The target is the mRNA interferase of a Gammaproteobacteria bacterium.

Target sequence: MVENAISQQLDYGGIYLVRFDPAKGAEVGKQRPAIVLQSSSMLKAGVPTVLVCPLTSQMRPELEIIRVEIPSRDSLAQCSYAMVEHIRSISVRRITHRKLAQISQTEHSQLRDKVLIVMGFDV

Starting binder: GKKLSPEEKAKRFLEASKEYAEKNGLDYVDFLEALTDIAFAKKPKTEEEKRLALAFFFMLTDAGPFEFLLEILKQ

A model of the two together, with the target as the first chain:
């Protein structure tokens, strides 16, 4: 039974609530939905961090070139936007084990393209 | 050129990144968090930093220049 570690219960492309760094002076950090971008093989390997892309419900037209729209679905109640410039690895302890939704293969491809833009490569 | 499965790539990354962190006296979780922080939250300033950030991202998402990243970690 290898269902005990939180990272091994996560799905590639799954959207989960994530507790990001607490604000200074706060005891509990704010939770925000985020997409798991860690591949299934890396999740199974037991790397203690998970690569995630946080979502926002704020539409910022000036940032559309580095945003990916994720329409509402399942337990993700609001149309959301993946903030590619805020992709980061976080401790698996910060991820709740309740999956909200799943991105599509098309949305994954869009994320990959936006990563190239954020890193300064021509697309 | 050998054909490494995604699972073999993940195992090698885990081993190499742990070894690098231990060699440099770094807490492993802090090391991994800092590495992606450089890649995404901060502005990579050199082409070397951009290539490292891209290799790290593609390794974690199983889509890219695995051998380049592994070579850097082995030094």

All structures and outcomes here are computed rather than measured, with a predicted interface score deciding each comparison.

The first trial makes L14S in helix 1 and L60R in helix 3 of the binder, giving a predicted loss. Two hydrophobic leucines become a small polar residue and a charged one. Neither design is placed reliably on the target, so contacts cannot explain the result. The starting binder remains the parent, the best design so far.

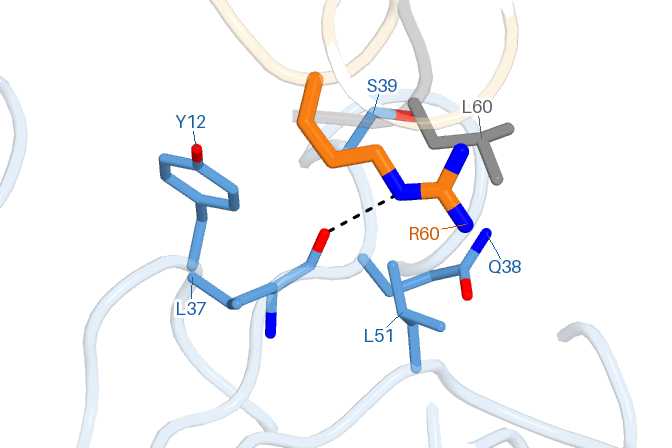
L60R near target Tyr12, Leu37 and Leu51, with the old binder laid onto the new pose, the old side chain gray, the new one orange and target residues blue. Each close-up shows one of several predicted models, with close polar atoms joined by dashes; the text goes by what most predictions agree on, which may be fewer bonds.

Trial 2 combines A10W in helix 1 with V29Q and A39W in helix 2, and is inferior by the score. Two methyl groups become bulky indoles, which may be hard to accommodate, but the binder's placement is too uncertain to tell.

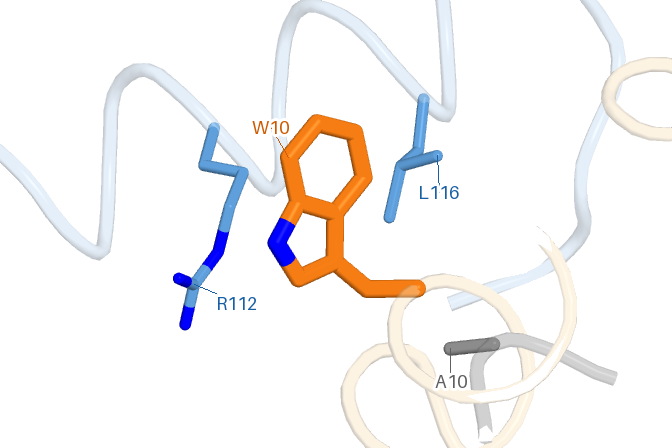
A10W near target Arg112 and Leu116, with the old binder overlaid on the new pose.

With P6L in helix 1 and L54I in helix 3, predicted affinity decreases in trial 3. One edit removes proline's backbone constraint, and the other adds a β-branch, which helices generally favor less. No dependable contacts distinguish their effects.

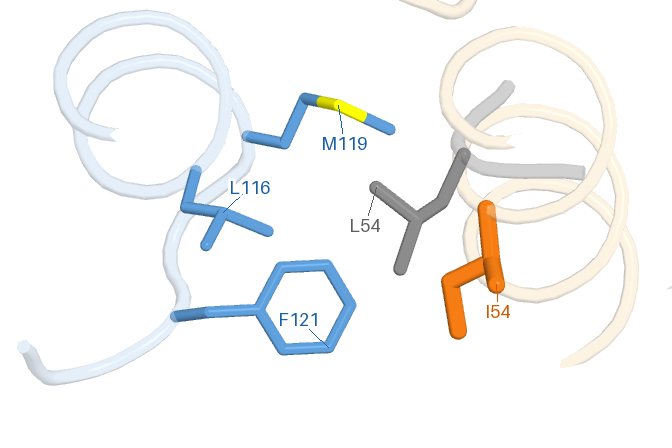
L54I beside target Leu116, Met119 and Phe121.

Trial 4 introduces E33K and F40E, both in helix 2, for a predicted loss. The pair reverses one charge and replaces an aromatic ring with a carboxylate, leaving the binding mode unresolved.

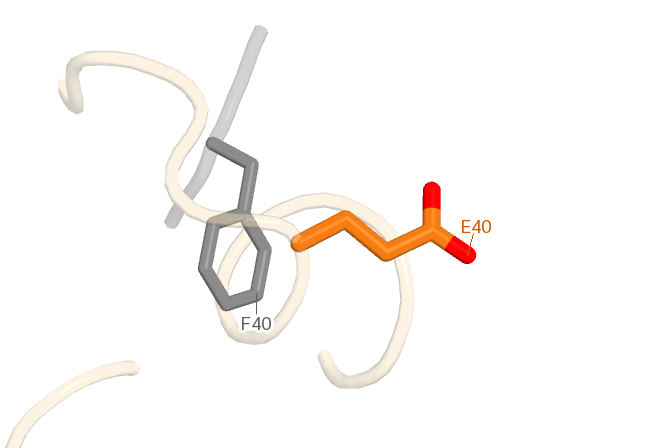
F40E, with the old binder overlaid on the new pose and no target residue close enough to draw.

L14M, Y28M and T36D make trial 5 inferior by the score. Helices 1 and 2 each receive a flexible methionine, and helix 2 also gains a negative charge. Again, no trustworthy interface emerges.

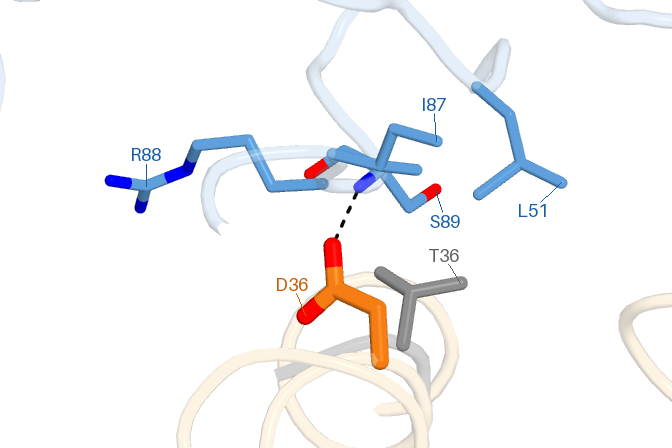
T36D near target Leu51, Ile87, Arg88 and Ser89.

In trial 6, E33D in helix 2 accompanies R51E and A53F in helix 3, and predicted affinity decreases. Shortening an acid, reversing a charge and adding a ring still leave the binder without a settled position.

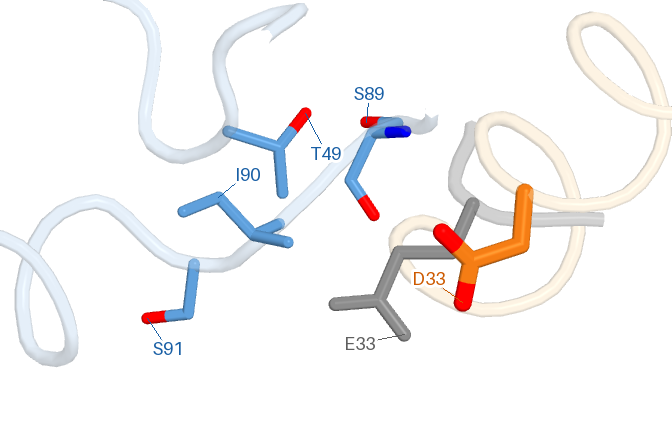
E33D beside target Thr49, Ser89, Ile90 and Ser91.

Trial 7 pairs K50E with A53N and yields a predicted loss. Helix 3 becomes more acidic and more polar, but the complex is too uncertain to link either change to the outcome.

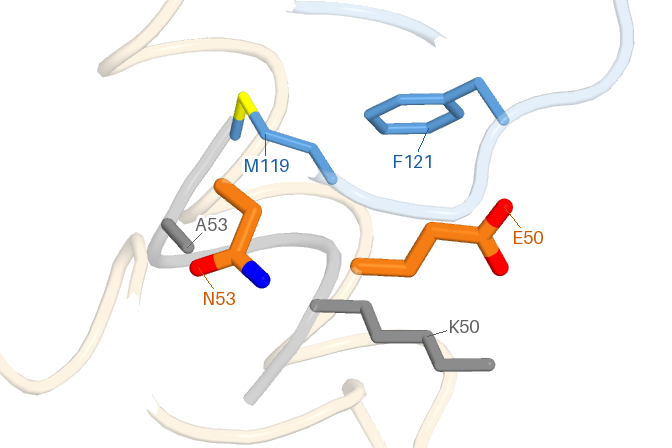
K50E and A53N near target Met119 and Phe121.

E7Q in helix 1 and D62Y in the loop after helix 3 leave trial 8 inferior by the score. Each removes a negative charge, and there are no reliable contacts to interpret.

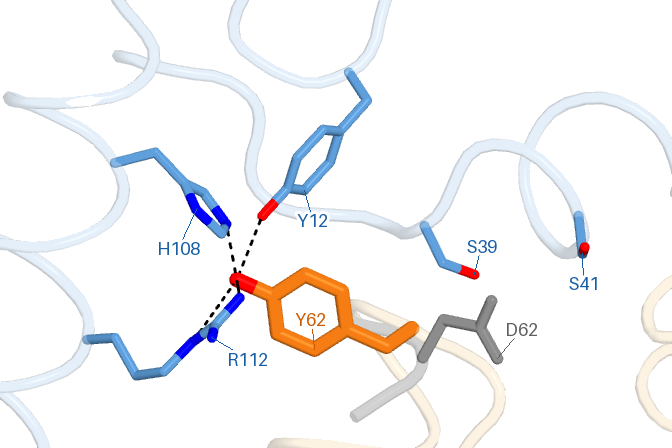
D62Y among target Tyr12, Ser39, Ser41, His108 and Arg112.

Trial 9 makes F13Y, T36S and L52I, in helices 1, 2 and 3 respectively, and predicted affinity decreases. These conservative edits add a hydroxyl, remove a methyl and move a branch without defining a binding mode. The starting binder is still the parent.

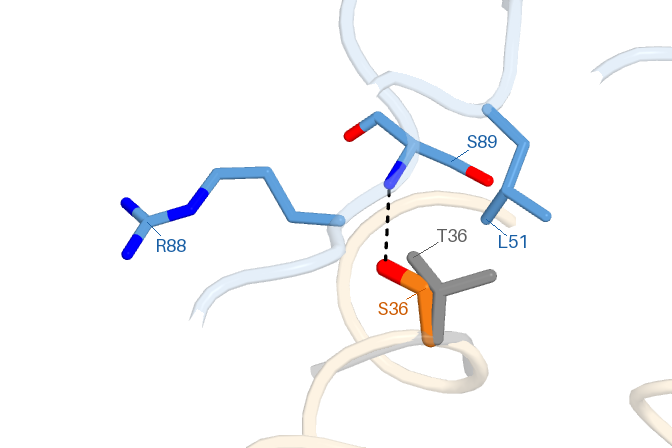
T36S near target Leu51, Arg88 and Ser89.

Trial 10 joins T36S to A63E and produces a predicted gain. Where the parent had no reliable placement, specific contacts now appear. Binder Ser36 lies against target Ser89, a strand residue, and hydrogen-bonds to its backbone. Binder Glu63, in the loop after helix 3, forms a salt bridge with Arg112 on a target helix.

A small hydroxyl suits a close approach to a strand, and a carboxylate complements arginine, so the two may help orient the binder. Neither earns sole credit, particularly as T36S was also part of the preceding loss. Both pass into the new parent.

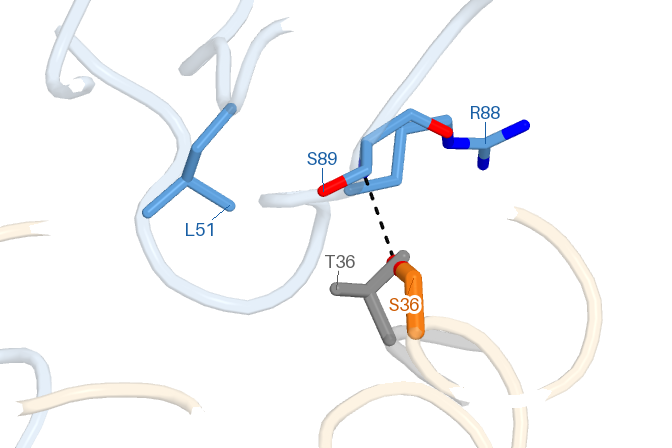
T36S with target Leu51, Arg88 and Ser89.

A53S and E63K bring a large predicted loss in trial 11. In the parent, Ala53 of helix 3 grazes target Met119 and Glu63 pairs with target Arg112; afterwards, the binder has no dependable placement. Lysine may repel the arginine, and serine may suit the nonpolar methionine less well, though the effects cannot be separated. The parent stands.

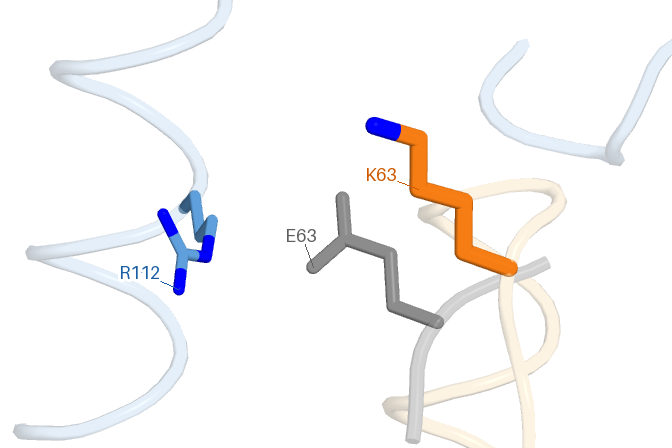
E63K beside target Arg112.

Trial 12, with L54E and D62G, is inferior by the score. Binder position 54 still rests against target Phe121, but now offers a charged side chain to a hydrophobic ring, probably a poorer match. Binder Asp62 brushes target Ser39 and Ser41, whereas glycine keeps only the light contact with Ser39. Farther away, binder Pro6 loses its backbone hydrogen bond to target Ser41, and binder Phe13 leaves target Val47. Neither edit is kept.

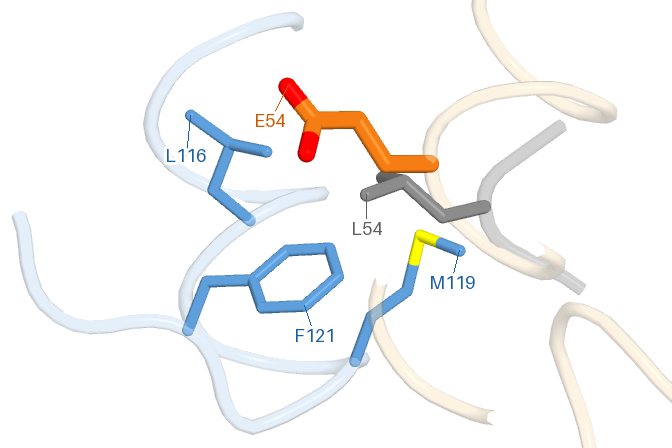
L54E near target Leu116, Met119 and Phe121.

With A41Q, L60M and E63A, predicted affinity increases in trial 13. Binder Met60 preserves leucine's backbone hydrogen bonds with target Ser39 and its packing against target Leu51, and also reaches target Met42. Its longer, flexible side chain may fit this hydrophobic patch better. Position 41, in binder helix 2, has no consistent target contact before or after, and restoring Ala63 removes the salt bridge, which is evidently dispensable in this combination.

Elsewhere, binder Val29 and Glu33 gain packing against target Ser91 and Ile90, respectively, while binder Pro6 and Phe13 lose their contacts with target Ser41 and Val47. The gain cannot be assigned to one edit, and all three enter the parent.

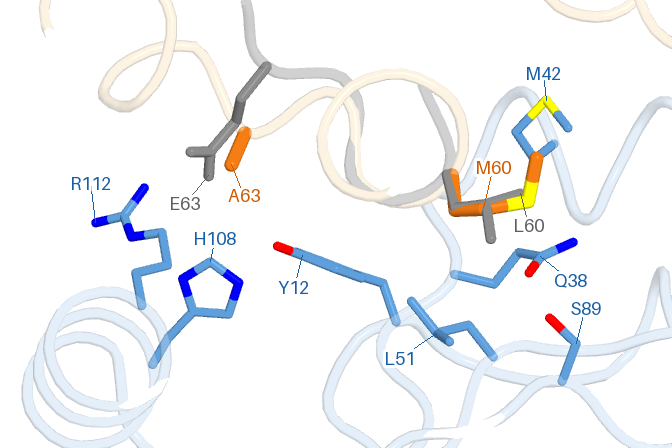
L60M and E63A with target residues including Met42, Leu51 and Arg112.

Trial 14 makes F13L and F56R, and predicted affinity decreases sharply. The parent's Phe13 packs against target Met42, while its Phe56, in helix 3, only skims target Ser89. With both rings gone, the binding mode becomes uncertain. Leucine may cover Met42 less well, and arginine may disturb the interface or the binder's own packing. Both edits are dropped.

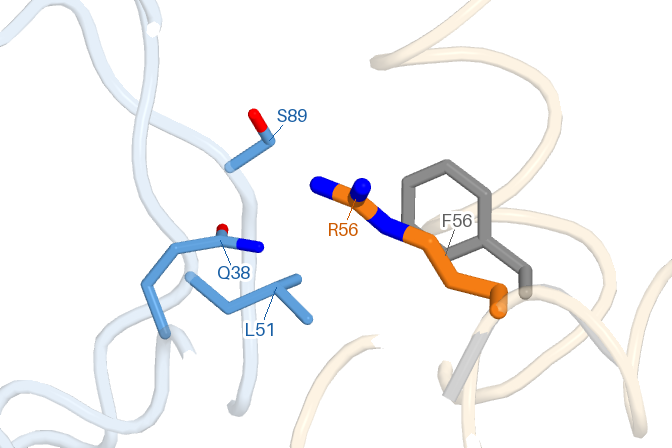
F56R near target Gln38, Leu51 and Ser89.

L54F and T61K render trial 15 far inferior by the score. In the parent's helix 3, Leu54 lies against target Met119 and Phe121, and Thr61 against target Leu37. The variant can no longer be placed reliably. A larger ring and a long charged side chain may fit these nonpolar contacts poorly, and either could be responsible. The parent is unchanged.

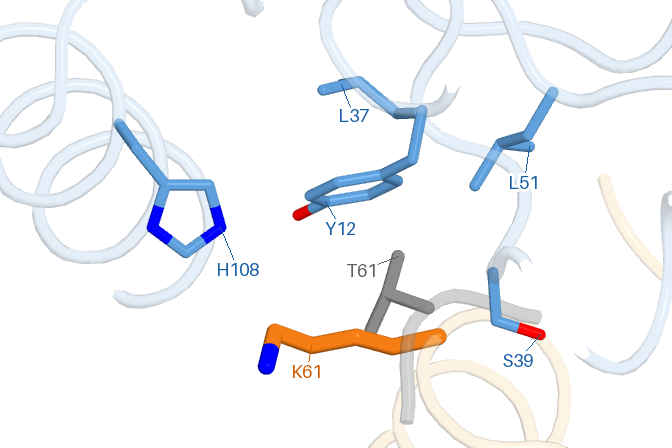
T61K among target Tyr12, Leu37, Ser39, Leu51 and His108.

Trial 16 combines I38M and F58N for a large predicted gain. Position 38, in binder helix 2, makes no persistent target contact with either side chain. In helix 3, Phe58 likewise has none, and Asn58 only brushes target Arg112. These contacts hardly explain the result.

More changes elsewhere: binder Pro6 recovers its backbone hydrogen bond to target Ser41, binder Phe13 returns to target Val47, and binder Met59 meets target Met42. The edits may act indirectly, by adjusting how the helices sit together. Both are kept.

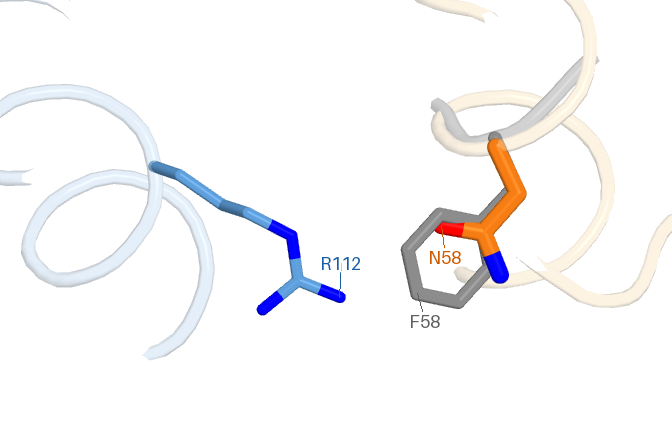
F58N beside target Arg112.

This last design is the best overall. It carries T36S, I38M, A41Q, F58N and L60M, has a confidently predicted interface, and is far superior to the start by the score.

Final binder: GKKLSPEEKAKRFLEASKEYAEKNGLDYVDFLEALSDMAFQKKPKTEEEKRLALAFFNMMTDAGPFEFLLEILKQ

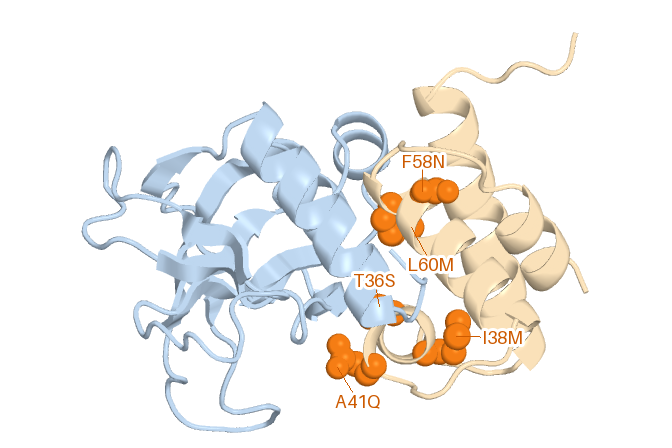
The final complex, with the target pale blue, the binder pale orange and side chains that differ from the start as orange spheres.

Against this target, the predictions favor a broad hydrophobic face spanning three helices. Binder Phe13, Met59 and Met60 gather around target Met42, and binder Phe40, Phe57 and Met60 around target Leu51. Binder Phe13, Leu14, Tyr28, Val29 and Leu32 cover the target loop at Val47 and Pro48, while binder Leu54 and Thr61 meet target Phe121 and Leu37. Aromatic rings at 13, 40 and 57, leucine at 54 and a flexible nonpolar chain at 60 appear to suit this surface, although no edit is tested alone.

The favored hydrogen bonds involve backbone atoms. They link binder Pro6 and Met60 to target Ser41 and Ser39, and the small hydroxyl of binder Ser36 to target Ser89. In the final model, binder Glu33 also bonds to the backbone of target Ser91, and binder Gln41 to that of target Glu85 and Ile87. A salt bridge to target Arg112 appears optional.

The predictions disfavor combinations that put charge or extra bulk at binder position 54, place lysine at 61 or 63, or remove the rings at 13 and 56 together. They favor methionine at 38 together with asparagine at 58, even though these positions scarcely meet the target.